Designing a minibinder against a bacterial DUF2249 domain

A methionine sits on a target helix just past two consecutive prolines, at the heart of the site on this bacterial DUF2249 domain-containing protein. The partner is an 86-residue helical minibinder.

Target sequence: MSEIKKEPIEVPGATVPFFTYKIGETQYYEFDTSKCGPPEPMVNAMAGLKLIDGPDKKLVMINHKKPMGLLAKIEENYQIEEEALPDGRVKLVFGYKPGASEQAKLDDSHCEG

Starting binder sequence: GESESLKVVIRLMKKKLKKYLKLIGLKNEDEILRLLDDNIKKYEFDVDDDEDEEEIYEKYYDKFEEIFFDVILKVLELKAEEEEEQ

This is the structural model for those sequences.
């Protein structure tokens, strides 16, 4: 059994609890808005994204459905991995994209281009 | 159409936004609330009379996210300006 100790953390602007934990060299920040409606998923995602200031940090968002509106707005600026959870919820992991904060369009990971 | 459930959904979302604005200490809440109202008006919400709040949230979830992304982005811009003005 894997027991990662998740510790509460204060995140400016968050409206739900955030937790942090480290796996290897990566610090994770996690929140769950699966029981929330708009605007709370957006508010907390944007608050958490401000923490992702380097390749050693990732944001974990758990939600009841894929937040396509959010993703459409930010997928050019972050590395995003998506996973369906066994209980039907979705887990998104946002990572730092090199150069995105300086040139949002130049080094984005647009897959068609 | 203009169902009571839709009005409740909008009221609840606006209430949550106001709590967030107070949490971060934004001084100019009125500009943000006007922006939210304007962005909501840009979209047509085709709501049946028998749709409840949960159905409306789910039906328009992505649309609400688009609306609030623009609003929250503006909030962060205004907050940054307030802090720079000292």
């Amino acid at each position: 059994m894997s027991e990662i100790k998740k510790e509460p953390i204060e995140v400016p602007g968050a409206t739900v609890p955030f937790f942090t934990y480290k796996i290897g060299e990566t610090q994770y920040y996690e929140f769950d808005t699966s029981k929330c409606g708009p605007p709370e998923p957006m508010v907390n995602a944007m608050a958490g994204l401000k923490l992702i200031d380097g390749p050693d940090k990732k944001l974990v968002m758990i939600n009841h459905k894929k937040p396509m509106g959010l993703l459409a707005k930010i997928e050019e600026n972050y590395q995003i991995e998506e996973e369906a959870l066994p209980d039907g919820r979705v887990k998104l992991v946002f990572g730092y994209k090199p150069g995105a904060s300086e040139q949002a369009k130049l080094d984005d990971s647009h897959c068609e281009g | 159409g203009e169902s009571e459930s839709l009005k409740v959904v909008i009221r609840l979302m606006k209430k949550k936004l106001k709590k967030y604005l107070k949490l971060i200490g934004l001084k100019n809440e009125d500009e943000i609330l006007r922006l939210l109202d304007d962005n909501i008006k840009k979209y047509e919400f085709d709501v049946d009379d028998d749709e409840d709040e949960e159905e409306i949230y789910e039906k328009y979830y992505d649309k609400f996210e688009e609306i609030f992304f623009d609003v929250i982005l503006k909030v962060l811009e205004l907050k940054a300006e307030e802090e720079e003005e000292q």

All structures here, and every gain, loss or lack of change in binding, come from computation rather than measurement.

That methionine is target M42, with P38 and P39 in the preceding loop and V43 and M46 on the same helix. The binder meets this surface with helices 1 and 3. Each mutant is compared with the parent sequence, the best design up to that point, and replacements always refer to the binder.

The first mutant is E58->Q/F69->D, both in helix 3. Binder E58 hydrogen-bonds to target H64 and forms a salt bridge with K65, while binder F69 rests against target M42, M46, K73 and I74. Predicted binding is weaker. The pose shifts, Q58 has no lasting contact and D69 keeps only target M42. Losing the salt bridge or putting a charge on a nonpolar patch could each be responsible.

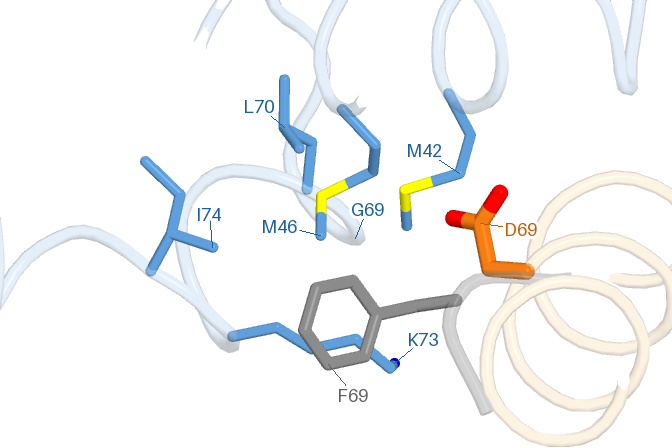
F69->D near target M42, M46, K73 and I74, with the old side chain gray, the new one orange and target residues blue. Throughout, dashed lines are the polar contacts of just the one model drawn; the discussion ignores those that don't recur across predictions.

In L23->K/L76->F, the helix 1 leucine lies against target G13, and the helix 3 leucine only grazes target M46 and K50. The pair is predicted to be advantageous and enters the parent sequence. F76 covers target M46, A47 and K50, K23 brushes target A14 and T15, and binder Y20 gains a hydrogen bond to the G13 backbone. The ring's greater reach is a plausible cause, though the two replacements are not separated.

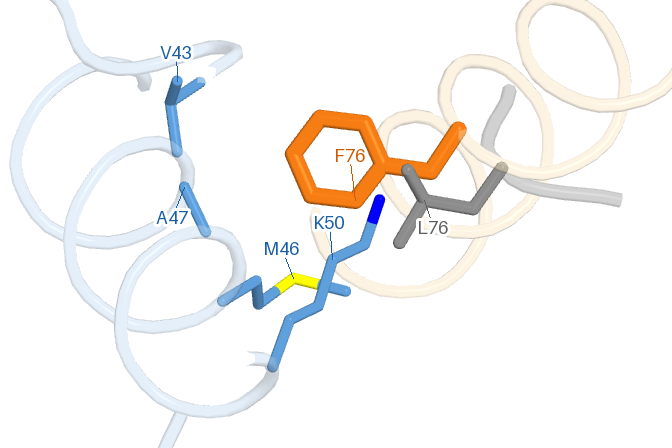
L76->F beside target V43, M46, A47 and K50.

F69->W enlarges a binder ring that contacts target M42, M46, L70, K73 and I74. Computed binding goes down sharply. The tryptophan picks up target P41, A45 and G69 but leaves K73 and I74, suggesting that it cannot sit where phenylalanine does.

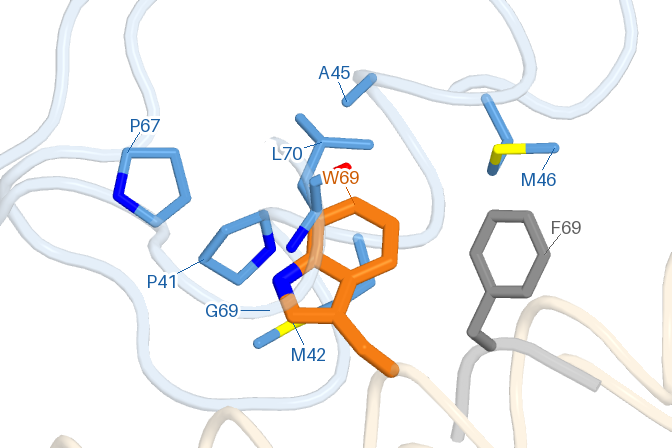
F69->W among target P41, M42, A45, M46 and L70.

E65->Y/E66->Y changes neighbors in helix 3. Binder E65 touches target M42, P67 and G69 and hydrogen-bonds to the G69 and L70 backbone, while E66 skims target G69 and K73. This mutant is predicted to be highly damaging. Both tyrosines make contact, Y66 with target G69, A72 and K73, but the hydrogen bonds from position 65 disappear. Added bulk or the loss of two acids near target lysines may be to blame.

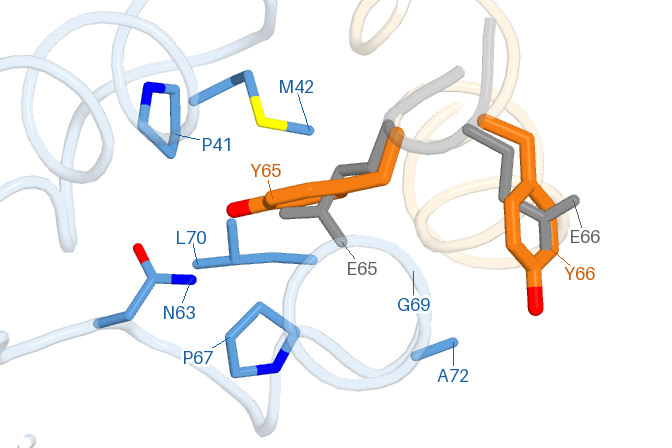
E65->Y/E66->Y near target M42, P67, G69, L70 and A72.

Binder F68, in helix 3, lies on target P39. With F68->W, predicted binding is stronger, and the tryptophan is carried forward. It still rests on P39, but the pose shifts: binder K16 trades its salt bridge with target E40 for a hydrogen bond to the P38 backbone, and binder I72 reaches target M42. Proline stacks well on aromatic rings, so the broader indole probably suits this loop.

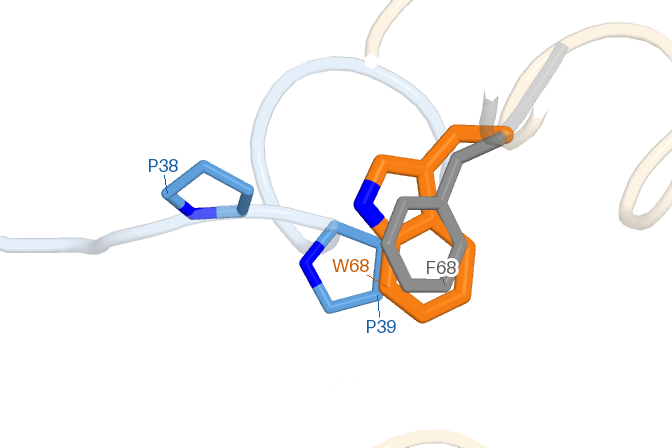
F68->W beside target P38 and P39.

Y57->F/E84->S removes the hydroxyl from a helix 3 tyrosine touching target P38 and replaces a glutamate with no stable target contact. The combination is predicted to be tolerated, with no real change, and the parent sequence stays. Neither new residue holds a contact, so the tyrosine's hydroxyl appears dispensable.

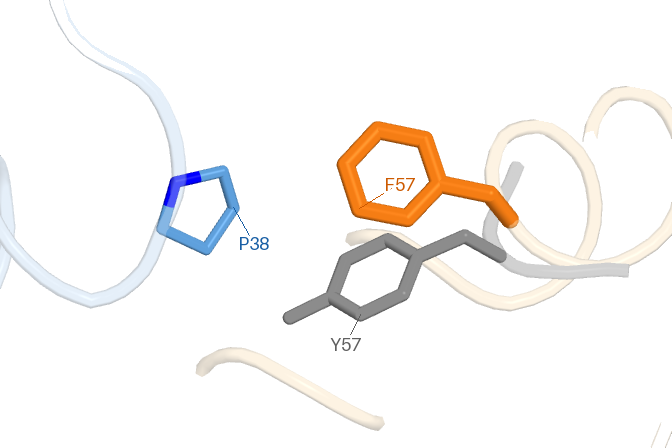
Y57->F next to target P38.

E66->K reverses the charge of a binder residue that now leans on target K73. Predicted binding is much weaker. The lysine finds no steady partner, and binder F69 loses target M46. Repulsion from K73 is a likely reason, in keeping with the earlier loss when this acid was replaced alongside E65.

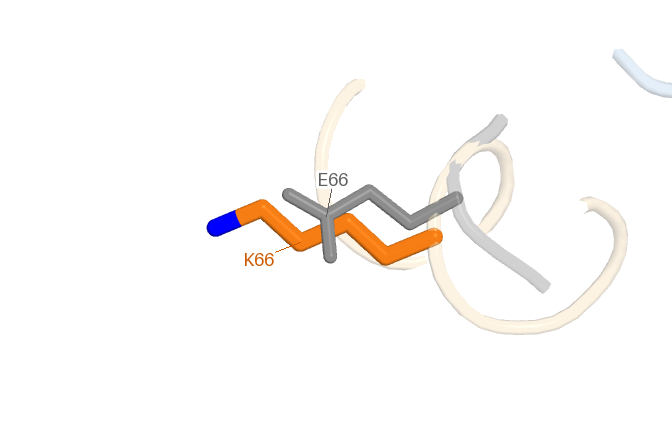
E66->K, with the old binder laid onto the new pose and no target residue near enough to draw.

Y20->Q concerns a helix 1 tyrosine that hydrogen-bonds to the target G13 backbone and lies against G13, T15 and V43. Computed binding goes down steeply. Glutamine touches target P39 and V43, apparently too short to bridge to the G13 loop.

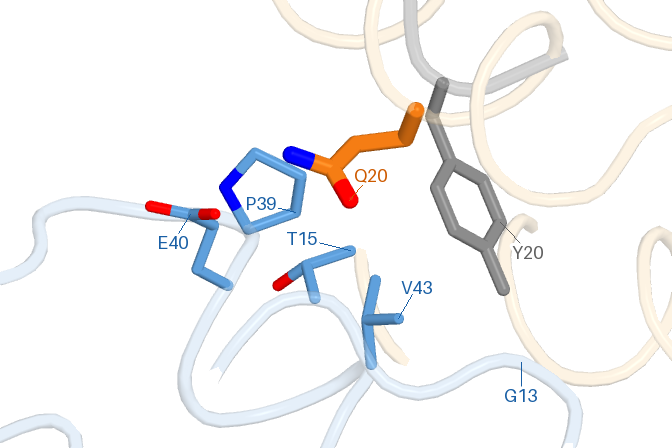
Y20->Q among target G13, T15, P39 and V43.

Y57->I/F69->W alters the binder's contact with target P38 and its ring among target M42, M46, L70, K73 and I74. Together they are predicted to be damaging. I57 scarcely reaches P38, and W69 retains only M42 and K73. The tryptophan is suspect from its earlier showing, but the isoleucine may contribute.

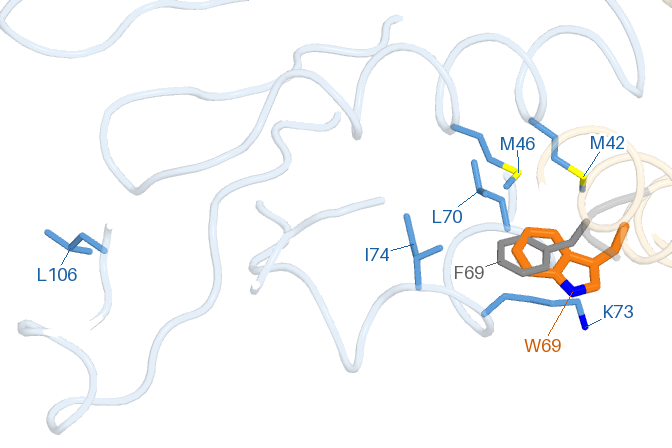
F69->W near target M42, M46, L70, K73 and I74.

Y20->E puts an acid in place of the binder tyrosine spanning target G13, T15 and V43. Predicted binding is far weaker. The glutamate loses all three, touches target P39 and sits near the like charge of E40. Since neutral glutamine also fares badly, the missing ring and hydroxyl probably matter more than the repulsion.

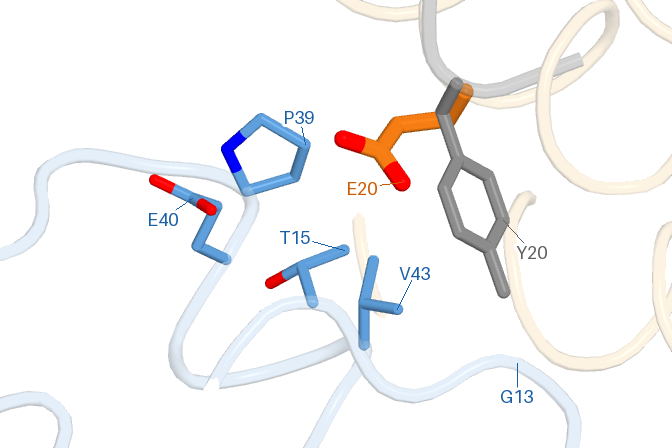
Y20->E near target G13, T15, P39, E40 and V43.

F76->E replaces the binder ring covering target M46, A47 and K50. It is predicted to be severely damaging. E76 forms a salt bridge with K50 but gives up the nonpolar contacts, and binder Y20 comes off the target G13 loop. An exposed ion pair seems a poor trade for covering this patch.

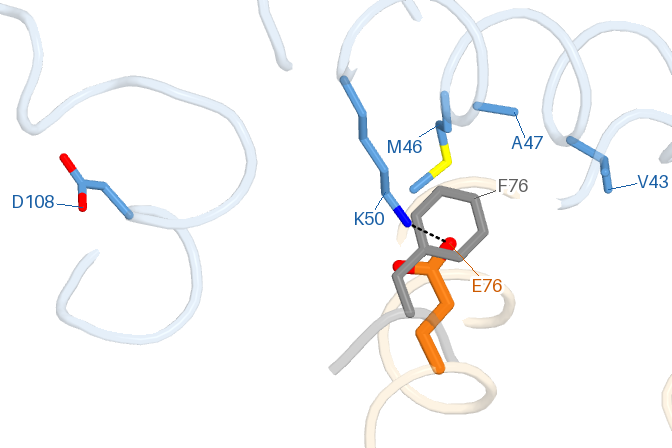
F76->E beside target M46, A47 and K50.

E65->D/F76->L shortens the binder acid lying on target M42 and G69 and restores leucine over target M46, A47 and K50. Computed binding goes down. D65 hydrogen-bonds to the target G69 and L70 backbone but leaves M42, and L76 reaches only M46. Reduced coverage at either position could explain the decline.

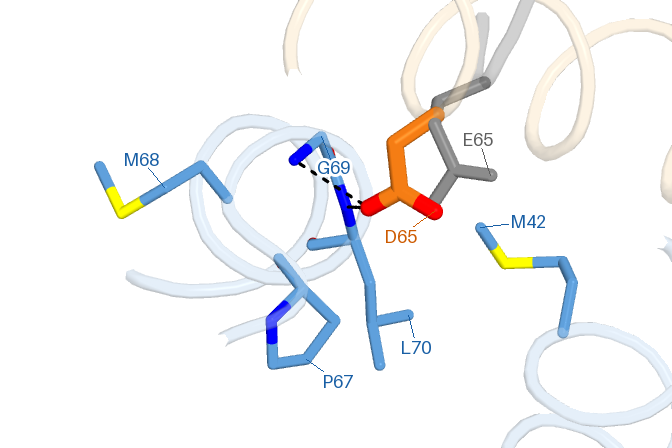
E65->D near target M42, P67, G69 and L70.

E65->L makes the binder's contact with target M42 and G69 nonpolar. Predicted binding is essentially unchanged, so the parent sequence keeps glutamate. Leucine adds target P38, P41 and P67, which suggests that packing can stand in for the acid here.

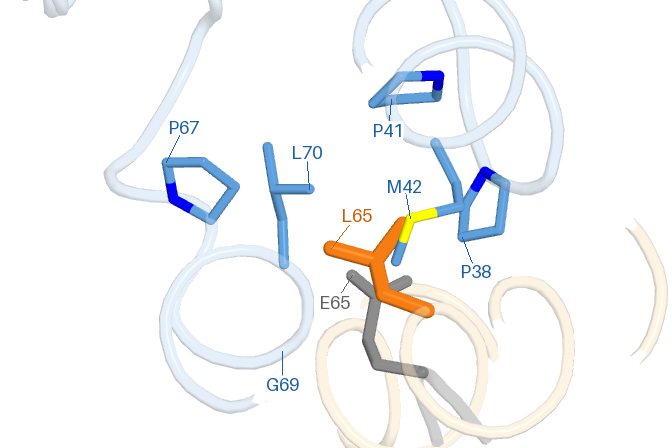
E65->L among target P38, P41, M42, P67 and G69.

Y57->W sets a larger ring at the binder position touching target P38. This replacement is predicted to be damaging. The tryptophan keeps P38, but the pose shifts and binder I72 loses target M42. That contact also vanishes in tolerated mutants, so the cause may instead be the bulk of the indole.

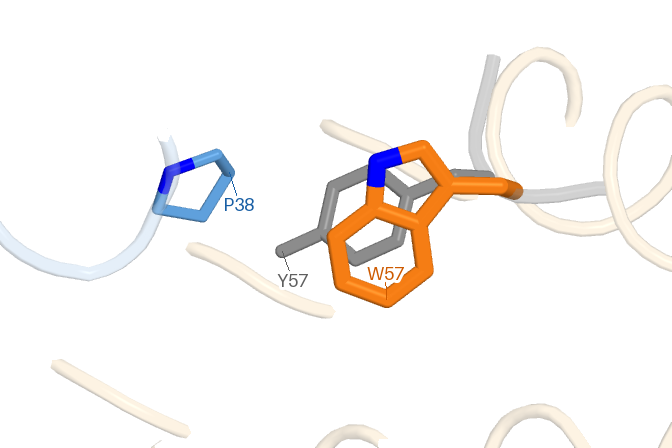
Y57->W against target P38.

With E65->M, a flexible nonpolar chain replaces the binder glutamate on target M42 and G69. Predicted binding is weaker. Methionine retains both and adds target P41, and these contacts do not explain why it fares worse than leucine.

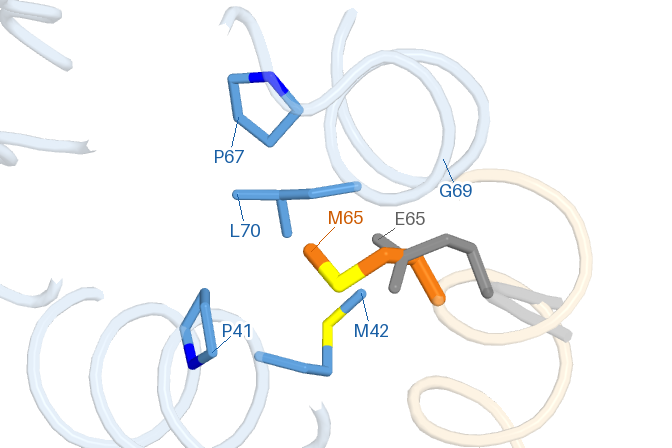
E65->M near target P41, M42 and G69.

D62->V changes a helix 3 aspartate that hardly meets target M68. Computed binding goes up, and valine joins the parent sequence. V62 settles against M68, while binder E65 gains target P67 and hydrogen bonds to the M68 and G69 backbone. A small nonpolar side chain is probably a better neighbor for methionine than a carboxylate is.

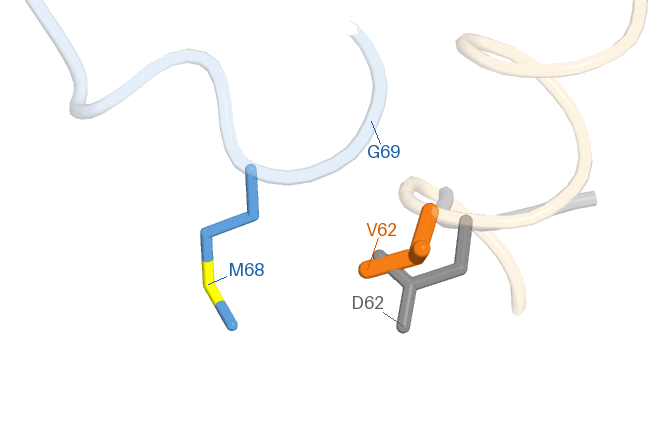
D62->V beside target M68 and G69.

The best design overall carries L23->K/D62->V/F68->W/L76->F. Its predicted binding is much stronger than that of the starting binder, and its interface is modelled with confidence.

Final binder sequence: GESESLKVVIRLMKKKLKKYLKKIGLKNEDEILRLLDDNIKKYEFDVDDDEDEEEIYEKYYVKFEEIWFDVILKVFELKAEEEEEQ

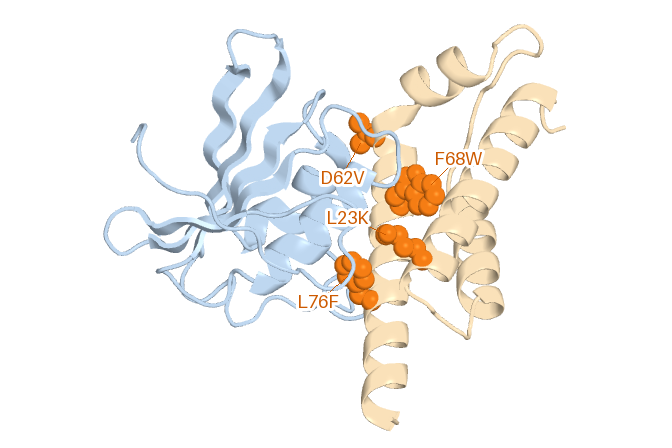
The final complex, with the target pale blue, the binder pale orange and side chains that differ from the start as orange spheres.

The predictions favor aromatic side chains matched in size to each part of this site. On the binder, these are F69 among target M42, M46, L70, K73 and I74; F76 over target M46, A47 and K50; W68 on the target prolines P38 and P39; and Y20 bridging target V43 and the G13 loop. Binder I72 and L73 add nonpolar contact with target M46, though neither is varied.

Around this core, the predictions favor valine at binder position 62 against target M68, an acid at binder 66 near target K73, glutamate or leucine at binder 65, and tyrosine or phenylalanine at binder 57. They argue against glutamine or glutamate at binder 20, glutamate at 76, lysine at 66, methionine at 65, and tryptophan at 57 or 69.